Recognition of the chaperone IbpA by a minibinder

A phenylalanine on one strand of IbpA offers its aromatic ring to a binder, close to a strand edge with backbone groups available for pairing. IbpA is an HSP20-family molecular chaperone, here from an unclassified Brevibacterium, and the sequence may cover only one domain.

Target sequence: MKETTRDSDVSRLQDLIDHSHLKSIDYYEVSARRFESESPAGESGNVSIDLAVRSDESEFGIRLTGTADFPQGQATVSVAGEYEAEDGFVVHERTVRHFANEVGVMTVLPYLREGVATITAKVFGSPVHLPIIPRGEITIDLEDPDSRESD

Starting minibinder, 90 residues: QEEEEIKIRITIVYVADDDDDAELVISLLESLAREFLEAAAAAGAEDVSVTLDKDDDDDGRTRWRLYIDFKLDSDNLLAFMARLASPSRQ

Structure prediction before any mutation:
């Protein structure tokens, strides 16, 4: 007798969430290089995000690797959220992919973002008057959405 | 009086096994893309397009590539990058 695929996936995902914890955020690469002169190949930039999941017995990880390629320079940041499941819990790779979609990417992405922004600011070296983002306020500077998402 | 524009391509790559559900993979890629699209919109991105490609490799795996292309005024590049660093949630 077979559960529907969706019901089984939801149950397995919830079990994984309930029986695992984030062990660490690990950076595997933080590098950047400023070019001596801006690229003459037009004004273009490229950001590439590579997502990888892995599992091995009671451990699993979600790794994001971002590469930024701009006229001023290039940067690479690779960072992973490393999780550990409780003893005896079986970790299925398909469930880890669901975990990544619902939890893991959202957990790791801010670290990738911060890493890329920090290293490019340091290495590309442009003094720019960025909007001041007040600490403790999580407000997107978008046109008047009113905080319907506040809880 | 032309403003200098920079073209940006964000490429999100996911390699899936043959047995993976395409809807699950697409949902994952869309979730990642949403964060970048929000940052791009906040930085004043124009001409935004989103393209999804897939192809098979020799190992019987499927490589999915999601491309997000847009233009920014070059004055907004650091603002875009700063928005990538800020949590947009909630």
């Amino acid at each position: 007798m077979k559960e529907t695929t969706r019901d089984s996936d939801v149950s397995r995902l919830q079990d994984l969430i309930d029986h695992s914890h984030l062990k660490s955020i690990d950076y595997y690469e933080v590098s950047a290089r400023r070019f001596e002169s801006e690229s003459p190949a037009g004004e273009s930039g490229n950001v590439s995000i590579d997502l990888a999941v892995r599992s091995d017995e009671s451990e699993f990880g979600i790794r994001l690797t971002g590469t930024a390629d701009f006229p001023q320079g290039q940067a690479t940041v690779s960072v992973a959220g490393e999780y550990e499941a409780e003893d005896g819990f079986v970790v299925h790779e398909r469930t880890v992919r669901h975990f990544a979609n619902e939890v893991g990417v959202m957990t790791v992405l801010p670290y990738l973002r911060e890493g890329v922004a920090t290293i490019t600011a340091k290495v590309f070296g442009s003094p720019v008057h960025l909007p001041i983002i007040p600490r403790g306020e999580i407000t997107i500077d978008l046109e008047d959405p009113d905080s319907r998402e506040s809880d | 009086q032309e403003e200098e524009e920079i073209k940006i391509r964000i490429t999100i790559v996911y390699v899936a096994d043959d047995d993976d559900d395409a809807e699950l993979v697409i949902s994952l890629l869309e979730s990642l893309a949403r964060e970048f699209l929000e940052a791009a919109a906040a930085a004043g991105a124009e001409d935004v397009s989103v393209t999804l490609d897939k192809d098979d490799d020799d190992d019987g795996r499927t490589r999915w590539r999601l491309y997000i292309d847009f233009k920014l005024d070059s004055d907004n590049l650091l603002a875009f990058m700063a928005r990538l660093a800020s949590p947009s949630r909630q």

All structures here are computer models, and every effect on binding is predicted from them rather than measured.

That phenylalanine, target F70, meets the binder's first strand and second helix. The same binder strand pairs with target E43 through L51, while the first helix lies along target N101, V105 and L109. Each round alters the parent sequence, meaning the best design so far.

Carrying L32->F, the binder is predicted to interact more weakly than the parent sequence. L32, on the first helix, rests against target V105 and L109. The variant has no reliable pose, so crowding by the larger ring is only a conjecture.

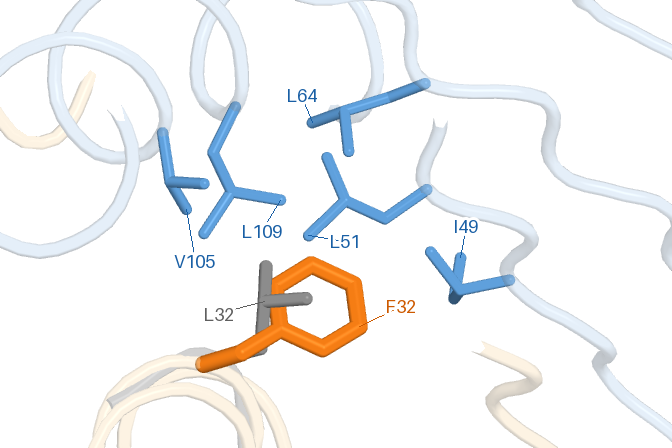
L32->F overlaid on the earlier pose near target V105 and L109, with the old side chain gray, the new one orange and target residues blue. These views use one predicted model apiece and draw its polar contacts as dashes; a bond that most other predictions lack is treated as absent in the text.

In the event of A85->R, affinity will probably decrease. A85, on the second helix, touches target E114. Arginine might seem a natural partner for that acid, but the model finds no dependable placement for this binder.

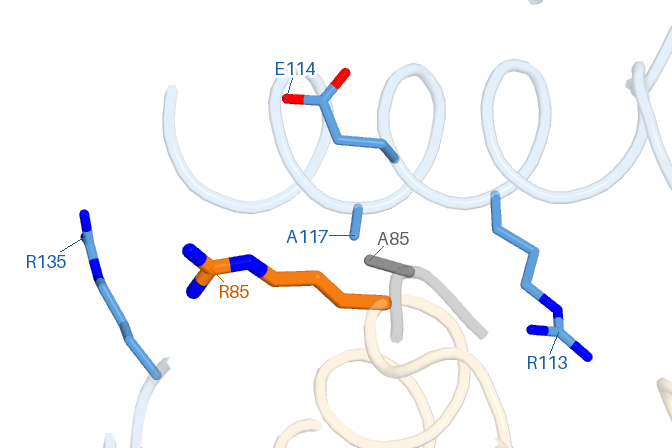
A85->R overlaid on the earlier pose near target R113 and E114.

The binder with L78->Y is predicted to be comparable to the parent sequence. This second-helix position trades target S126, V128 and L130 for P127, and binder A85 leaves target E114. The replacement is not retained.

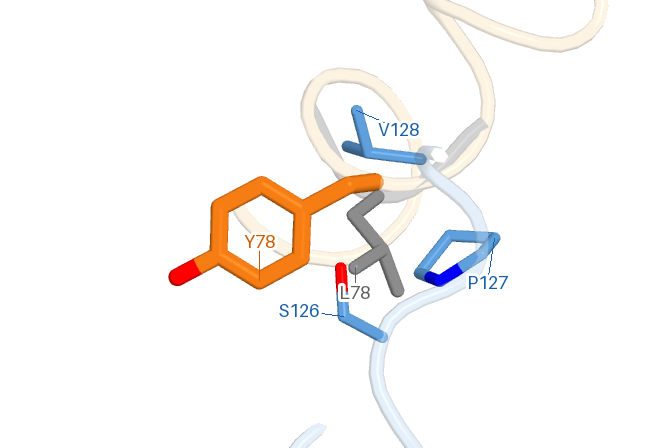
L78->Y near target S126, P127 and V128, with the old binder overlaid on the new pose.

Against the parent sequence, L84->V likely loses on binding. L84 leans on target R113 and hydrogen-bonds to it through the backbone. Valine suits helices less well and may disturb this arrangement, though the variant's pose is too uncertain to tell.

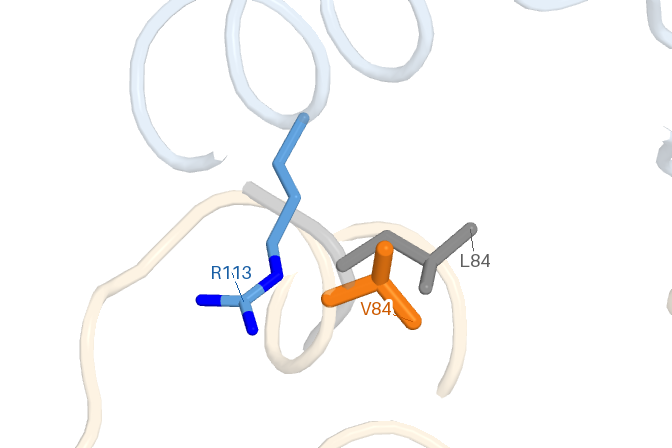
L84->V beside target R113.

Carrying L28->M + M81->F, the binder forms a stronger predicted interaction and becomes the parent sequence. In a shifted pose, M28 on the first helix keeps target L51 and N101 but gives up A100 and V105. F81 on the second helix keeps target F70 and T120 and adds A117. A ring plausibly suits these largely nonpolar neighbours, but neither replacement can be credited alone.

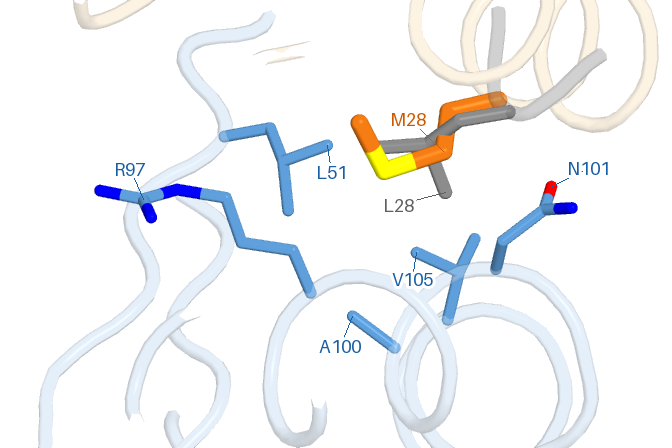
L28->M near target L51, A100, N101 and V105.

With V13->L + F36->W, affinity will probably fall. Strand position 13 keeps its backbone bonds to target I49 and L51. On the first helix, W36 holds target I49 but exchanges L109 for V47, and the pose moves. The added bulk at either position could be responsible.

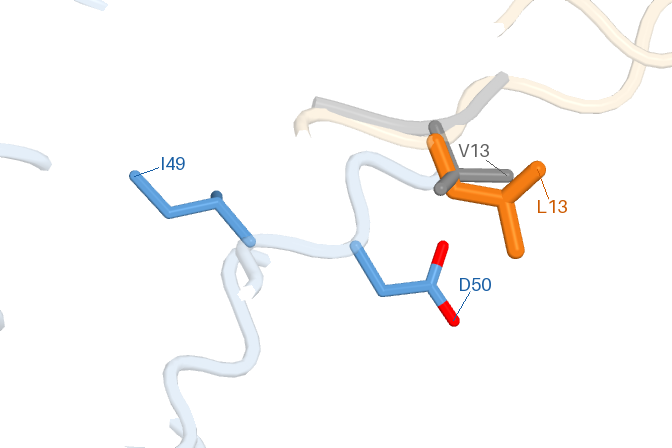
V13->L near target I49 and D50, with the old binder overlaid on the new pose.

The binder with I8->V is a stronger predicted hit and becomes the parent sequence. Both side chains reach target F70 from the first strand. The pose shifts, bringing binder I26 against target L142 and D144, and binder E30 against target I140. The smaller residue may let the binder settle differently, since its own contact does not explain the gain.

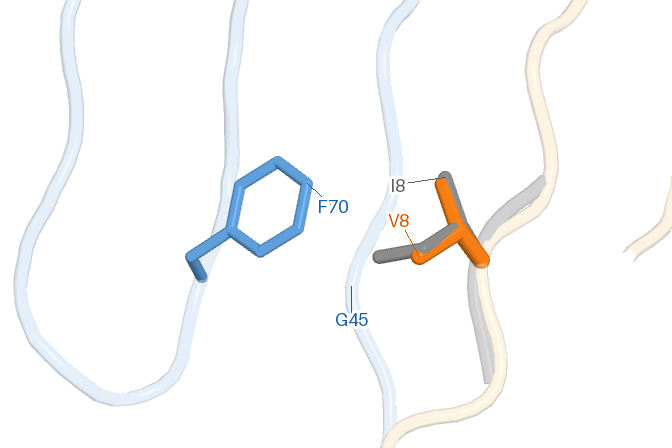
I8->V near target G45 and F70, with the old binder overlaid on the new pose.

Against the parent sequence, R9->E likely loses ground. Strand pairing with target G45 and V47 survives, while distant binder R83 loses a backbone hydrogen bond to target R113. The charge reversal may matter, but the local contacts offer no explanation.

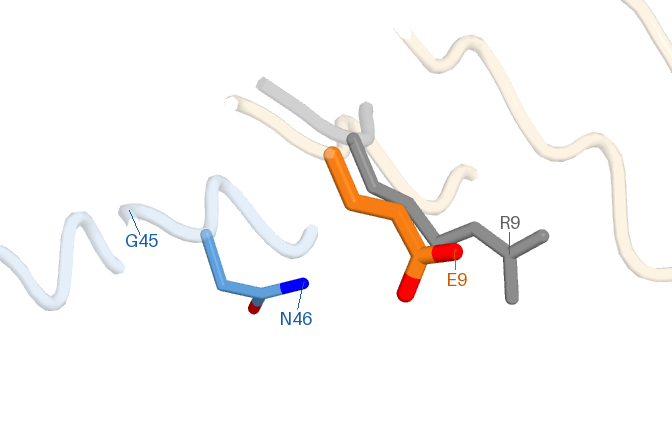
R9->E beside target G45 and N46.

Carrying V13->S, the binder is expected to bind more strongly, and it becomes the parent sequence. Serine preserves the backbone pairing and adds a hydrogen bond to target D50, suggesting that a small hydroxyl suits this acidic neighbour better than a hydrocarbon does. The gain comes even though binder I26 and E30 lose their recently acquired contacts.

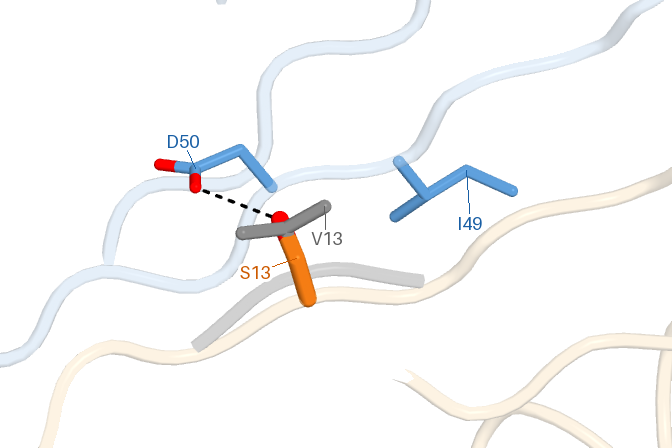
V13->S beside target I49 and D50.

In the event of S31->N + S74->K, affinity will probably stay put. S31, on the first helix, only grazes target N101 and M106, whereas N31 hydrogen-bonds to N101. On the second helix, previously unengaged position 74 bonds to the backbone of target G42. Binder M28 loses its backbone bond to target N101, perhaps offsetting these additions, and the pair is set aside.

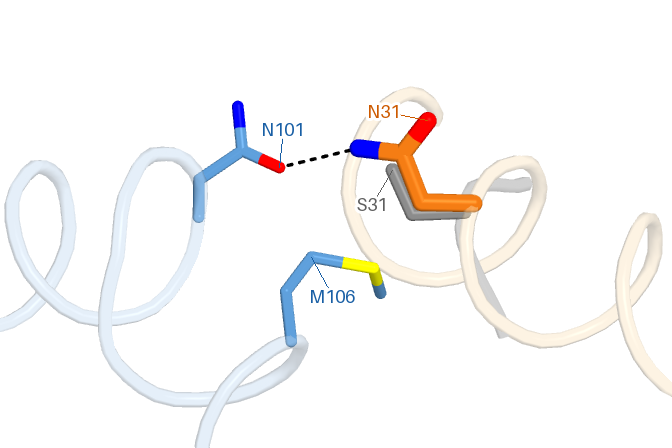
S31->N near target N101 and M106.

The binder with I6->M + S31->N is also a comparable hit by prediction. On the first strand, methionine covers the same target residues as isoleucine: E43, S44, F70 and P71. N31 again bonds to target N101, and binder D21 gains a salt bridge to target R94. These polar additions bring no evident net benefit, and the parent sequence stands.

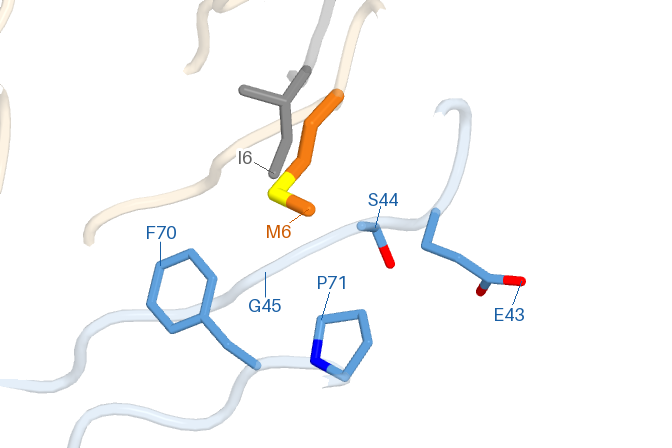
I6->M near target E43, S44, F70 and P71.

Against the parent sequence, R9->S + S86->W likely loses on binding. S9 maintains the strand pairing, but W86, ending the second helix, has no lasting target contact where serine made a backbone bond to target R113. The pose also shifts, and the two effects cannot be separated.

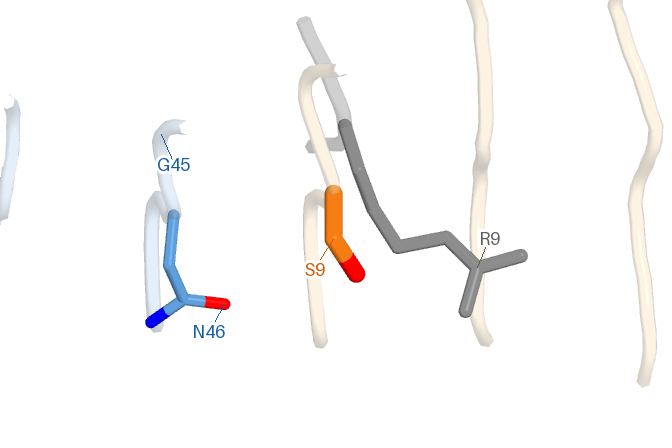
R9->S beside target G45 and N46.

Carrying F36->I, the binder forms a far weaker predicted interaction. The phenylalanine spans target I49 and L109, while isoleucine only brushes I49. Binder F81 also rearranges its contacts, losing target F124. The shorter side chain probably leaves a hydrophobic space underfilled.

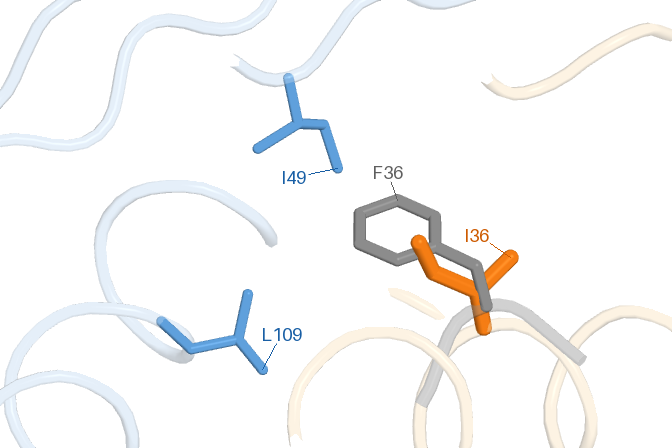
F36->I near target I49 and L109.

With L77->I + F81->Y, affinity will probably drop steeply. Both second-helix residues still touch target F70, and Y81 keeps target F124 but loses T120 as the pose moves. Burying a hydroxyl could be costly, as could placing a beta-branched residue in the helix.

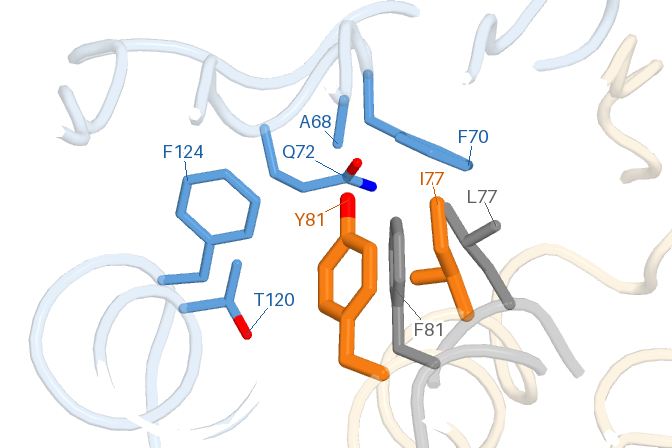
L77->I + F81->Y near target F70, T120 and F124.

The binder with I10->L + S13->N is a weaker predicted hit. Strand position 10 stays against target V47. N13 keeps the bond to target D50 and adds others to S48 and the I49 backbone. However, binder S27 loses its bond to target N101, and binder L32 leaves target L51 and L64. The richer bonding on the strand may come at the first helix's expense.

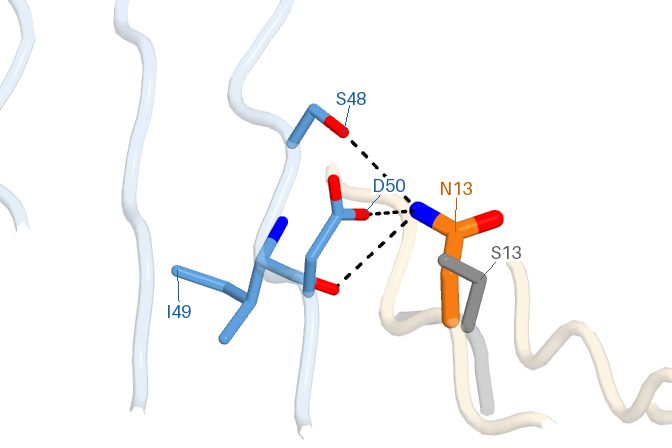
S13->N near target S48, I49 and D50.

Against the parent sequence, L32->V + P87->V likely wins on binding, and both replacements are kept. V32 retains target L51 and L109 while releasing L64 and V105. In the loop after the second helix, P87 only skims target R113, whereas V87 forms a backbone hydrogen bond to it. Binder F81 also reaches target V47. Either reduced bulk at 32 or a more adaptable backbone at 87 might account for the gain.

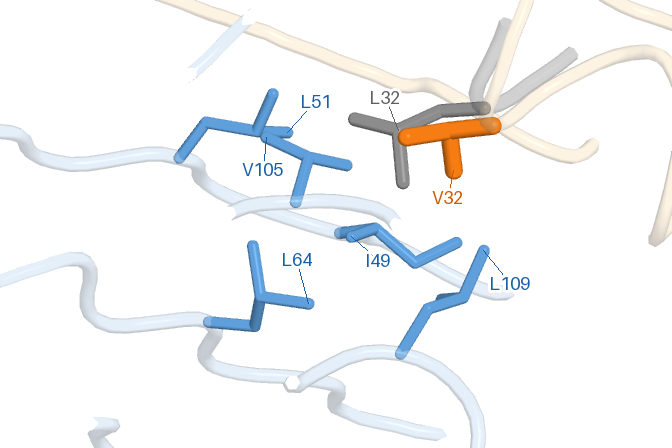
L32->V near target L51, L64, V105 and L109.

Carrying M28->L + F81->M, which restores two starting residues, the binder is predicted to interact far more weakly. L28 keeps target A100 and N101 and adds L51. M81 retains only target T120, whereas the ring also touches V47, A68, F70, V116 and F124. This points toward position 81, although the paired change cannot prove it.

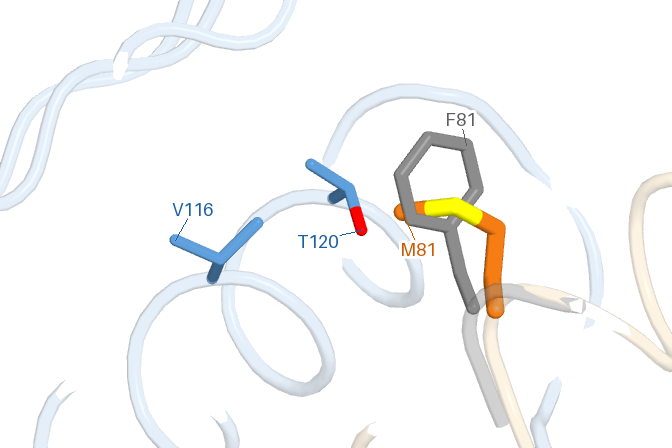
F81->M near target V116 and T120, with the old binder overlaid on the new pose.

The best design overall carries I8->V + V13->S + L28->M + L32->V + M81->F + P87->V. It is predicted to bind far better than the starting design, with a confidently modelled interface.

Final sequence: QEEEEIKVRITISYVADDDDDAELVISMLESVAREFLEAAAAAGAEDVSVTLDKDDDDDGRTRWRLYIDFKLDSDNLLAFFARLASVSRQ

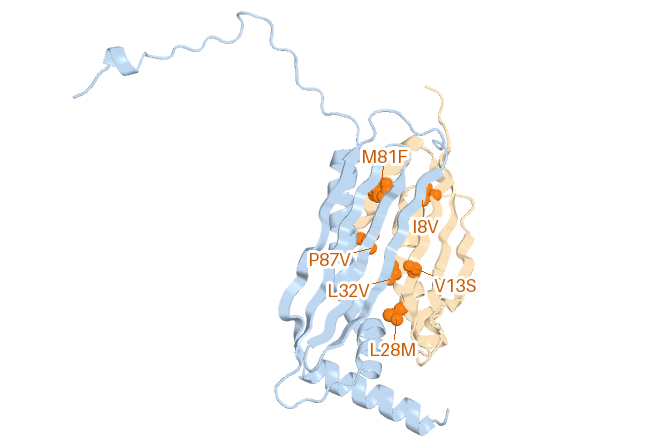
The final complex, with the target pale blue, the binder pale orange and side chains that differ from the start shown as orange spheres.

For this target, the predictions favor a strand that pairs through binder positions 7, 9, 11 and 13, with arginine retained at 9, valine at 8 against target F70, and a small hydroxyl at 13 for target D50. They favor phenylalanine at 36 against target I49 and, on evidence from paired replacements, at 81 in the pocket around target F70, T120 and F124. Methionine at 28 and a compact aliphatic residue at 32 accompany these rings. Near target R113, the favored design keeps L84 and A85 and offers backbone hydrogen bonds from 84 and 87. Its acidic residues D17, D20, D21 and E35 meet target R97, R94 and R113, although these salt bridges are never tested directly.

The predictions argue against a ring at binder position 32, isoleucine at 36, valine at 84, arginine at 85 and glutamate at 9, and less directly against tryptophan at 36 and tyrosine or methionine at 81. Extra hydrogen bonds do not reliably improve predicted binding, so they are best sought where the hydrophobic fit is preserved.